The target is very short patch repair endonuclease: MMDNLTSEQRSLNMSRIRGRDTKPELQLRKGLHALGYRFRLHVHNLPGRPDLVFPRYSAVIQVNGCFWHGHDCHLFKMPTSRHEFWAAKIAANKERDKRTNLALSNEGWRVLTVWECSLKGVKRQPLSEVLDCCGRFLRDDAVDAAVISSL

The starting nanobody, numbered sequentially along its chain, is: QVQLQESGGGLVQAGGSLRLSCAASGTIRIIRRAGWYRQAPGKERELVASINIIGYTNYADSVKGRFTISRDNAKNTVYLQMNSLKPEDTAVYYCAVRALLSTSGGVTKLYWGQGTQVTVSS

Backbone model:
């Protein structure tokens, strides 16, 4: 069947065709747009300036790098060079993340965190599954916060 | 705890207008989403209108162009302006809010009012 690709399969194929943009945020942004979700990239005065803002759903999606934010996963290794510097830097980033997420919640935003490890590396999820999880979060107004990570 | 007090219901002739108010009291940090639902005798409760934190609205097809939902965040109050009322708008109208309490640490809950009767006579 020449025209039997699902919307999700078509979105995945478009991502592979482009090949040059490997940033997890770009993959997620294009996939969600292809599925019919609309979002803003420039929403002034939101805490932490979230990566994707979905006003219709009162929701934001943040795409976090596992190293920079110190995620407990297979992509994170504490550097041996300048260990104390990086440990302090990552600890400070984690504290900022907590304050940002609380501030977003206190302004009435639902917060989905998508970890880099869900989208790249040996334990990544299929992109279609990550996109489906994002869609379910957006549509379920009762869920205040959620996390997507590697397998 | 949150309590919702609806007001503004009553009897009105067809073509008339009513304005419903829903005042939320309690230790509310923010109302994330608010809405008005209605239930006529023998029918299931249906969404009439909803409004989210930034003002996005949804309306039932049967009320589009006649009803307007709005909110006043400073007063924690939600309004439904009902114009060009028809006998089929007769129902008990319920306010519902999903709200974050000042003490809840980011967890919202859904609260319902007790309802106010709207009766539209021909």
């Amino acid at each position: 069947m020449m025209d039997n690709l699902t919307s999700e399969q078509r979105s995945l194929n478009m991502s592979r065709i482009r090949g040059r943009d490997t940033k997890p945020e770009l993959q997620l942004r294009k996939g969600l747009h292809a599925l019919g979700y609309r979002f803003r990239l420039h929403v002034h005065n939101l805490p932490g300036r979230p990566d994707l803002v979905f006003p219709r759903y009162s929701a934001v999606i943040q795409v976090n790098g596992c190293f920079w934010h110190g995620h407990d996963c297979h992509l994170f290794k504490m550097p041996t060079s300048r260990h104390e510097f990086w440990a302090a830097k990552i600890a400070a980033n984690k504290e900022r993340d907590k304050r940002t997420n609380l501030a977003l919640s206190n302004e009435g935003w639902r917060v989905l965190t998508v970890w880099e490890c869900s989208l790249k590396g040996v334990k990544r999820q299929p992109l279609s599954e990550v996109l489906d999880c994002c869609g379910r979060f957006l549509r379920d107004d009762a869920v205040d916060a959620a996390v997507i990570s590697s397998l | 705890q949150v309590q919702l007090q609806e007001s503004g219901g009553g009897l009105v002739q067809a073509g008339g207008s009513l304005r419903l108010s829903c005042a939320a009291s309690g230790t509310i940090r923010i109302i994330r989403r608010a809405g008005w639902y209605r239930q006529a005798p023998g029918k299931e409760r249906e969404l009439v209108a909803s409004i989210n934190i930034i003002g996005y609205t949804n309306y039932a097809d049967s009320v589009k162009g006649r009803f307007t939902i709005s909110r006043d965040n400073a007063k924690n109050t939600v309004y439904l302006q009902m114009n060009s009322l028809k006998p089929e708008d007769t129902a008990v109208y319920y306010c519902a809010v999903r709200a974050l309490l000042s003490t809840s640490g980011g967890v919202t809950k859904l609260y319902w009012g007790q309802g106010t009767q709207v009766t539209v006579s021909s």

All structures and outcomes here come from comparing computed models, not from measurements.

Is the R32Q, I54H, L100F variant predicted to bind worse? The binder's Arg32, in CDR1, lies against target Ser58, Gly108 and Arg110 and forms a salt bridge with Asp144. Its Ile54, in CDR2, touches target Pro55 and Trp109, and its Leu100, in CDR3, touches target Asn106.

Yes, it is predicted to bind far worse, and the parent sequence stays. No reliable bound arrangement emerges, so the new contacts are unknown. Neutral glutamine cannot keep the salt bridge, but any of the mutations could be responsible.

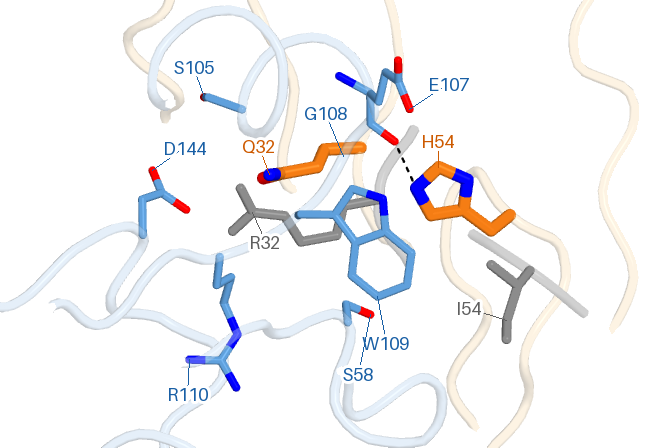
R32Q and I54H, with old side chains in gray and new ones in orange, appear with target residues in blue, including Trp109, Arg110 and Asp144. These views use one predicted model apiece and draw its polar contacts as dashes; the text goes by what most predictions agree on, which may be fewer bonds.

What is the likely effect of I30E, N52K and Y56N? Binder Ile30 rests on target Glu107 and Gly108. In CDR2, Asn52 hydrogen-bonds to target Ser58 and the backbone of Pro55 and Arg56, the same pair that binder Tyr56 covers.

A large loss in binding is predicted, with no dependable placement of the nanobody. Lysine may be unable to reproduce asparagine's short-range hydrogen bonds, and the new glutamate could repel target Glu107.

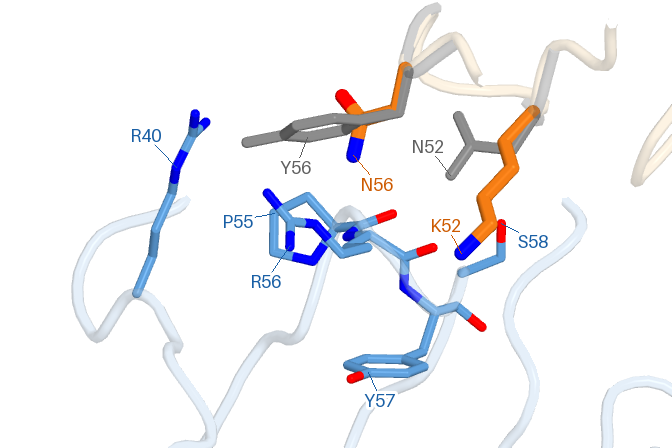
N52K and Y56N are laid onto the parent's pose beside target Pro55, Arg56 and Ser58.

Would dropping the I30M, N52Q candidate mean missing a predicted gain in binding? It replaces binder Ile30, which touches target Glu107 and Gly108, and binder Asn52, which hydrogen-bonds to target Pro55, Arg56 and Ser58.

No, predicted binding declines steeply, and the model finds no convincing complex. Glutamine keeps the amide but adds a carbon, so reach may matter as much as chemistry here, though the methionine could also contribute.

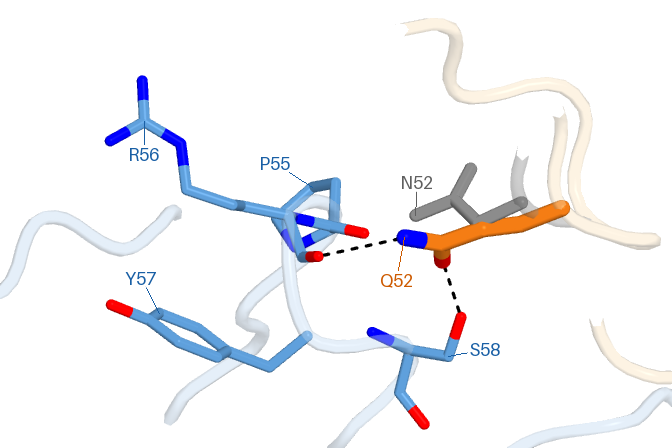
N52Q is shown with target Pro55, Arg56, Tyr57 and Ser58.

Is binding expected to be lost with R29Q, R32Y and N52L? Binder Arg29 touches target Asn106, binder Arg32 pairs with target Asp144, and binder Asn52 holds the target backbone at Pro55 and Arg56.

Yes, computed binding falls sharply, leaving the new contacts uncertain. Leucine is close to asparagine in size, but its side chain cannot hydrogen-bond. Removing positive charge from CDR1 may add to the cost.

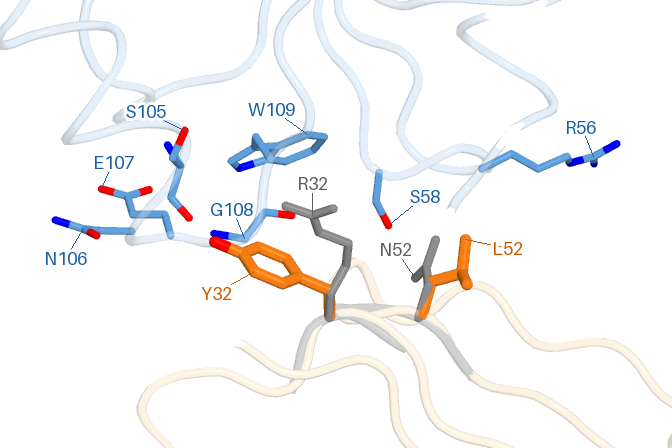
R32Y and N52L are laid onto the parent's pose near target Arg56, Ser58 and Gly108.

Is the R32Y, Y56G variant expected to bind worse? Binder Arg32 supplies the salt bridge to target Asp144, and the ring of binder Tyr56 lies on target Pro55 and Arg56.

Yes, far worse in the prediction, which yields no trustworthy pose. Keeping binder Asn52 is evidently not enough. Tyrosine lacks arginine's charge and glycine has no side chain to cover the target helix, so both mutations are plausible causes.

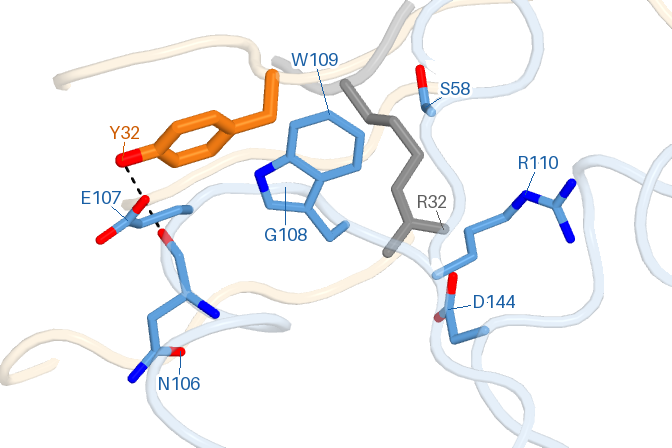
R32Y is shown with target Ser58, Gly108, Arg110 and Asp144.

What is the likely effect of R32Y, Y56F and L100V? In the parent sequence, these positions meet the target around Arg110 and Asp144, at Pro55 and Arg56, and at Asn106, respectively.

A large loss in binding is predicted, and the nanobody shifts. Its Phe56 keeps the ring's contacts and its Val100 grazes target Asn106, but its Tyr32 settles on target Glu107 and Gly108, which binder Ile30 no longer touches. Binder Arg29 leaves target Asn106. Binder Arg33 reaches target Ser58 and the Gly108 backbone, coming close to the like charge of Arg110. Losing the salt bridge to target Asp144 may be what lets the interface slide.

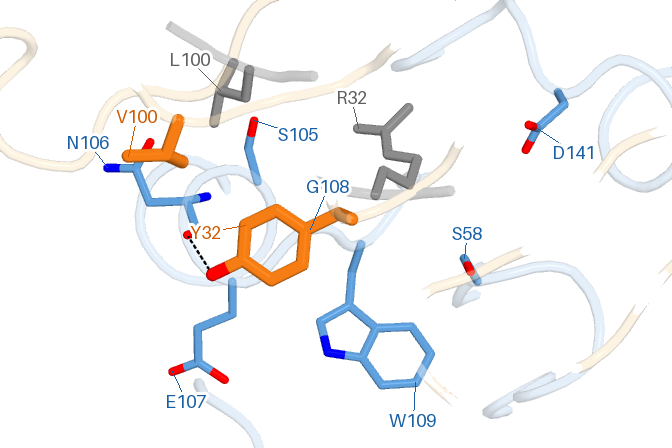
R32Y and L100V are shown with target Asn106, Glu107 and Gly108.

Would discarding R98L with L100I mean missing a candidate predicted to bind better? In CDR3, Arg98 lies against target Asp141 and Ala142, forming a salt bridge with the aspartate, while binder Leu100 touches target Asn106.

No, binding is expected to be much weaker, and no clear complex emerges. Leucine offers the acidic target loop no countercharge, which seems a likelier cause than the exchange of isomers at position 100.

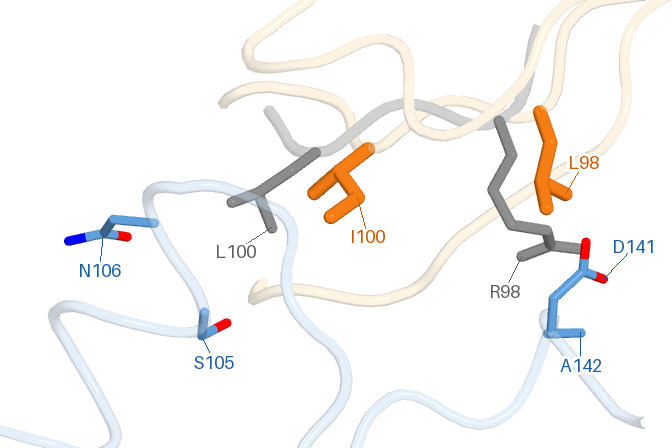
R98L and L100I are shown with target Asn106, Asp141 and Ala142.

Is binding predicted to be lost with I30V and R98S? Binder Ile30 sits on target Glu107 and Gly108, and binder Arg98 pairs with target Asp141.

Yes, modelled binding drops a long way, with no reliable pose. Valine removes only a carbon, whereas serine gives up both charge and reach. Together with the leucine result, this suggests that position 98 needs more than a greasy or merely polar side chain.

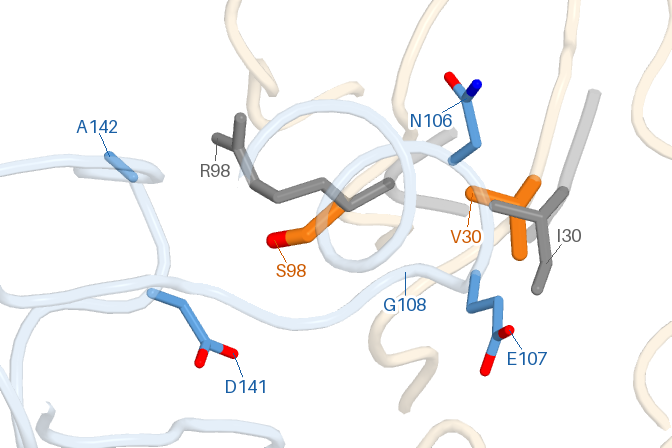
I30V and R98S are shown with target Glu107, Gly108, Asp141 and Ala142.

Is the I53V, Y56G variant expected to bind worse? Both positions lie in CDR2, with binder Ile53 against target Ser58 and Gly108, and binder Tyr56 against target Pro55 and Arg56.

Yes, it is predicted to be far worse, and its placement is unresolved. It shares Y56G with an earlier candidate that fares badly, perhaps because glycine removes the ring and loosens the loop.

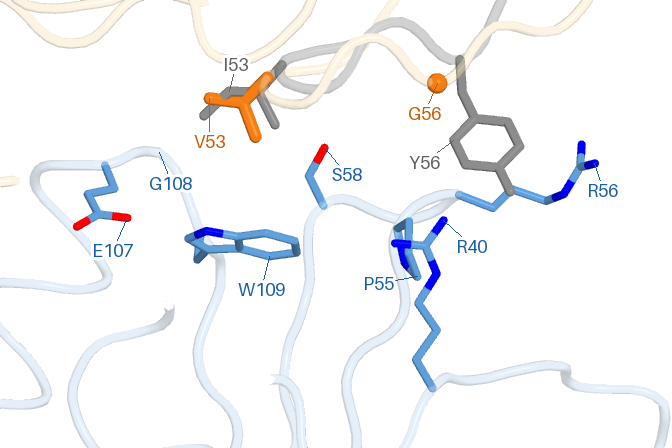
I53V and Y56G are shown with target Pro55, Arg56, Ser58 and Gly108.

What is the likely effect of I53V with L100V? Binder Ile53 contacts target Ser58 and Gly108, and binder Leu100 contacts target Asn106.

A gain in binding is predicted, and this candidate becomes the parent sequence. Binder Val53 still meets target Gly108, while binder Val100 only brushes target Ser105 and Asn106. The binder's Ile30, Asn52 and Ile54 lose their links to target Gly108, Ser58 and Pro55, respectively, so the contacts do not explain the gain. The result does point to Y56G as the likelier problem in the previous candidate.

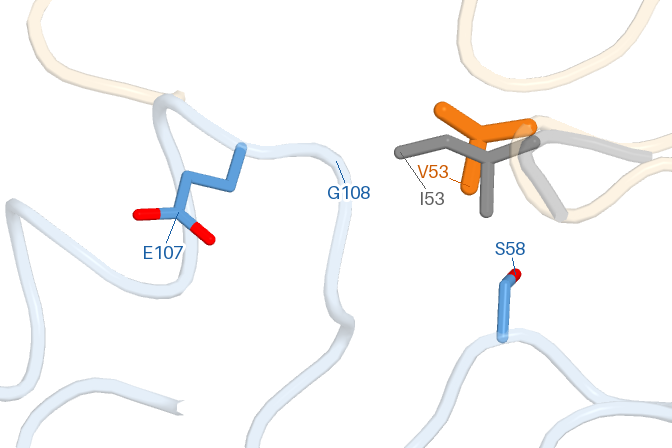
I53V is shown with target Ser58, Glu107 and Gly108.

Would leaving out the I30H, R33Y, Y56H candidate mean missing a predicted gain in binding? Binder Ile30 now touches target Glu107, binder Arg33 forms a salt bridge with target Asp141, and binder Tyr56 covers target Pro55 and Arg56.

No, computed binding is far weaker, and the new contacts cannot be assigned. Tyrosine cannot replace the charge at position 33, and polar histidines may suit the packing sites poorly.

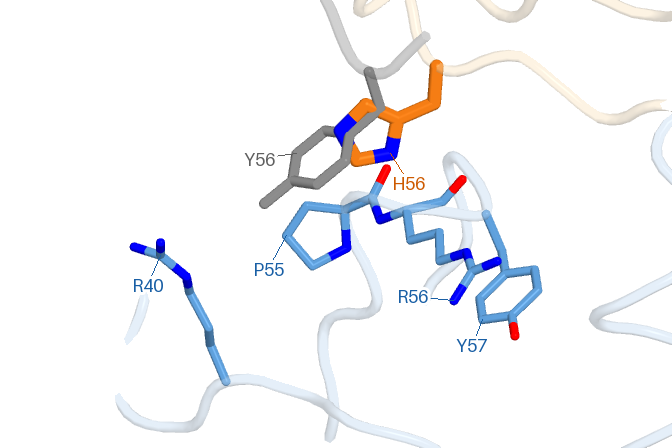
Y56H is shown with target Arg40, Pro55, Arg56 and Tyr57.

Is binding expected to be lost with R32M and Y56G? Binder Arg32 now lies on target Gly108 and Arg110, hydrogen-bonds to the Asp141 backbone and pairs with Asp144. Binder Tyr56 still rests on target Pro55 and Arg56.

Yes, predicted binding declines severely, without a credible complex. Methionine mimics arginine's long stem but not its charged tip. That may matter, although Y56G already looks costly and could account for the loss.

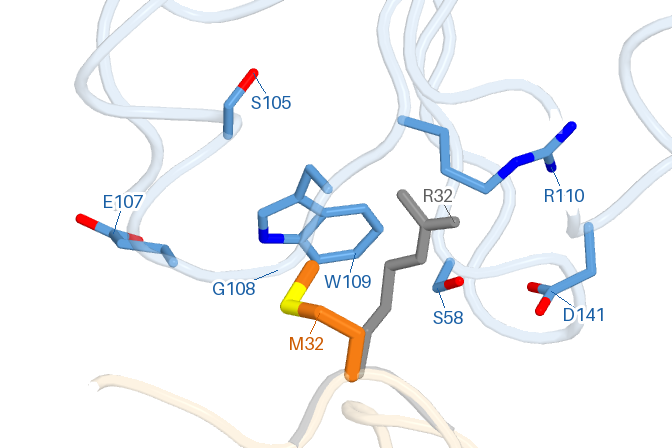
R32M is laid onto the parent's pose near target Gly108, Arg110 and Asp141.

Is the I30V, V107L, T108S variant expected to bind worse? Binder Ile30 touches target Glu107. In CDR3, Val107 scarcely reaches target Asp144, while binder Thr108 presses against that aspartate and hydrogen-bonds to it through backbone and side chain.

No, it is predicted to bind better, and all three mutations enter the parent sequence. Binder Val30 touches target Gly108 as well as Glu107. Binder Leu107 lies against target Asp144, and binder Ser108 keeps the hydrogen bonds. Leucine's longer reach may help while serine preserves the useful hydroxyl, but the credit cannot be divided.

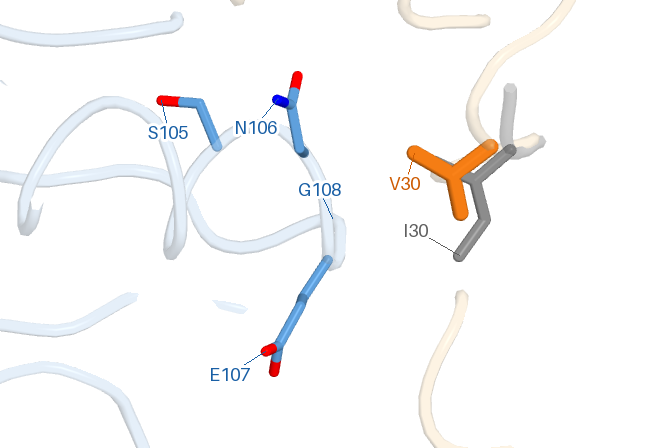
I30V is shown with target Ser105, Asn106, Glu107 and Gly108.

What is the likely effect of I54A, G55D and T103G? Binder Ile54 touches target Trp109, whereas Gly55 in CDR2 and Thr103 in CDR3 have no consistent target partner.

Binding is expected to improve, so this becomes the parent sequence. Binder Ala54 meets both target Pro55 and Trp109, and binder Arg32 regains target Ser58. The new Asp55 and Gly103 make no lasting contact, and the binder's Val30, Tyr56 and Leu107 ease away from target Gly108, Pro55 and Asp144, respectively. The small alanine may let CDR2 seat more comfortably, though the other mutations could act through loop shape.

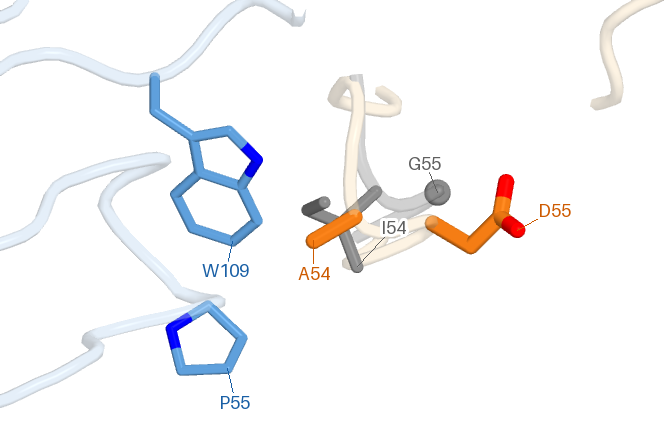
I54A and G55D are shown with target Pro55 and Trp109.

Would dropping the N52I, L107I, S108Y candidate mean missing a design predicted to bind better? Binder Asn52 hydrogen-bonds to the target backbone at Pro55 and Arg56. Binder Leu107 skims target Asp144, to which binder Ser108 hydrogen-bonds.

No, modelled binding is much poorer, with no settled pose. Isoleucine's side chain cannot bond to the backbone, and tyrosine probably puts its hydroxyl too far out to stand in for serine's.

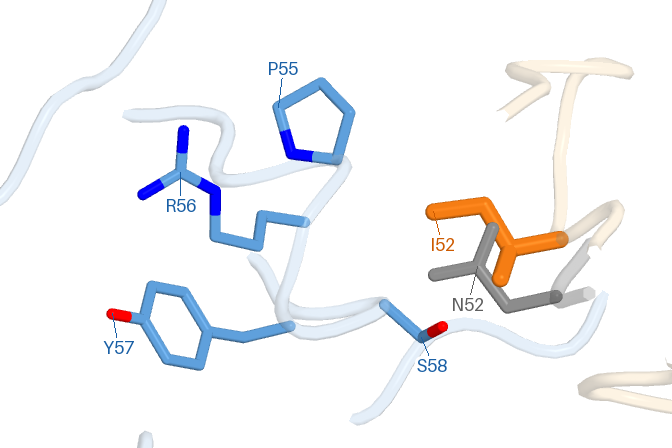
N52I is shown with target Pro55, Arg56, Tyr57 and Ser58.

Is binding expected to be lost with R98K, G106R and L107I? Binder Arg98 lies on target Asp141 and Ala142 and pairs with the aspartate. Binder Gly106 lightly touches target Leu102, Ser105, Asn106 and Asp144, the last also grazed by binder Leu107.

Yes, predicted binding falls heavily. Binder Lys98 keeps the salt bridge but not the packing, binder Arg106 finds no stable partner, and binder Ile107 rests on target Asp144. Although CDR2 gains contact with target Pro55 and Trp109, binder Arg32 loses target Ser58 and its bridge to Asp144, and binder Ser108 loses its backbone bond to that aspartate. Charge alone may be insufficient at position 98, or a bulky residue at 106 may disturb the grip on the acidic loop.

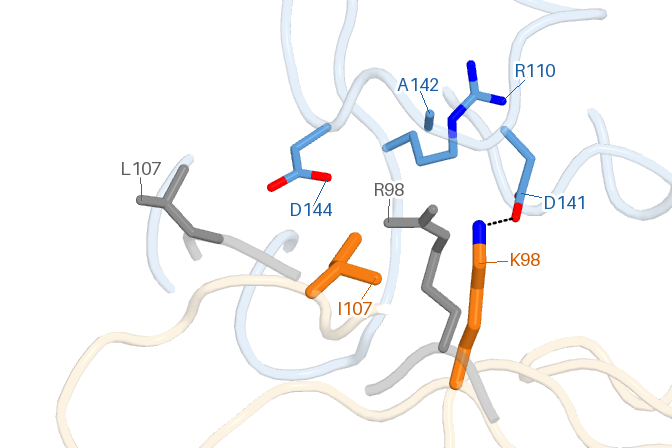
R98K and L107I are shown with target Arg110, Asp141, Ala142 and Asp144.

Is the R33F, Y56F, G106T variant expected to bind worse? Binder Arg33 forms a salt bridge with target Asp141, binder Tyr56 rests on target Arg56, and binder Gly106 skims target Asp144 and the helix around Ser105.

Yes, it is predicted to bind worse, so the parent sequence stays. Binder Phe33 hardly reaches target Asp141, while binder Phe56 covers target Pro55 and Arg56. Binder Thr106 gains packing and a backbone hydrogen bond with target Ser105, and binder Arg29 hydrogen-bonds to target Asn106. The lost salt bridge probably outweighs these additions.

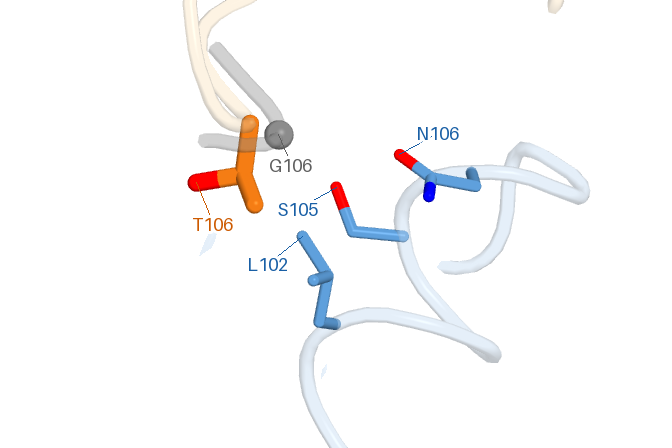
G106T is shown with target Leu102, Ser105 and Asn106.

The best design carries I30V, I53V, I54A, G55D, L100V, T103G, V107L and T108S. Its interface is modelled with confidence, and it is predicted to bind far better than the starting nanobody. Its sequence is: QVQLQESGGGLVQAGGSLRLSCAASGTIRVIRRAGWYRQAPGKERELVASINVADYTNYADSVKGRFTISRDNAKNTVYLQMNSLKPEDTAVYYCAVRAVLSGSGGLSKLYWGQGTQVTVSS

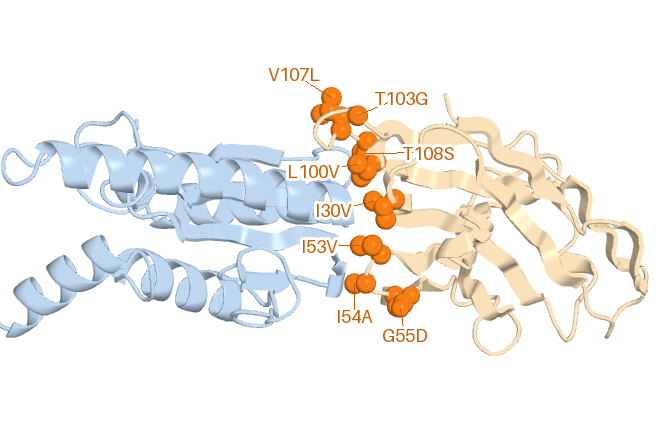
The final complex has the target in pale blue and the binder in pale orange, with side chains that differ from the start as orange spheres.

The predictions favor a binder that meets the target's acidic loop with arginines: Arg32 for target Asp144, and binder Arg33 and Arg98 for target Asp141. A small hydroxyl side chain at binder position 108 also holds target Asp144. In CDR2, they favor Asn52, whose short amide bonds to the target backbone at Pro55 and Arg56, and a ring such as binder Tyr56 over target Arg56.

Around these anchors, compact nonpolar side chains fare best: valine at binder positions 30 and 53 against target Glu107 and Gly108, alanine at 54 against target Pro55 and Trp109, and valine at 100. The predictions argue against replacing the anchoring arginines, lengthening binder Asn52 or making it nonpolar, and removing the ring at 56. Bulky residues at binder positions 106 and 108 are also suspect. Because the mutations always come in groups, each preference is an inference, but preserving the charged and backbone anchors appears to matter more than adding contacts.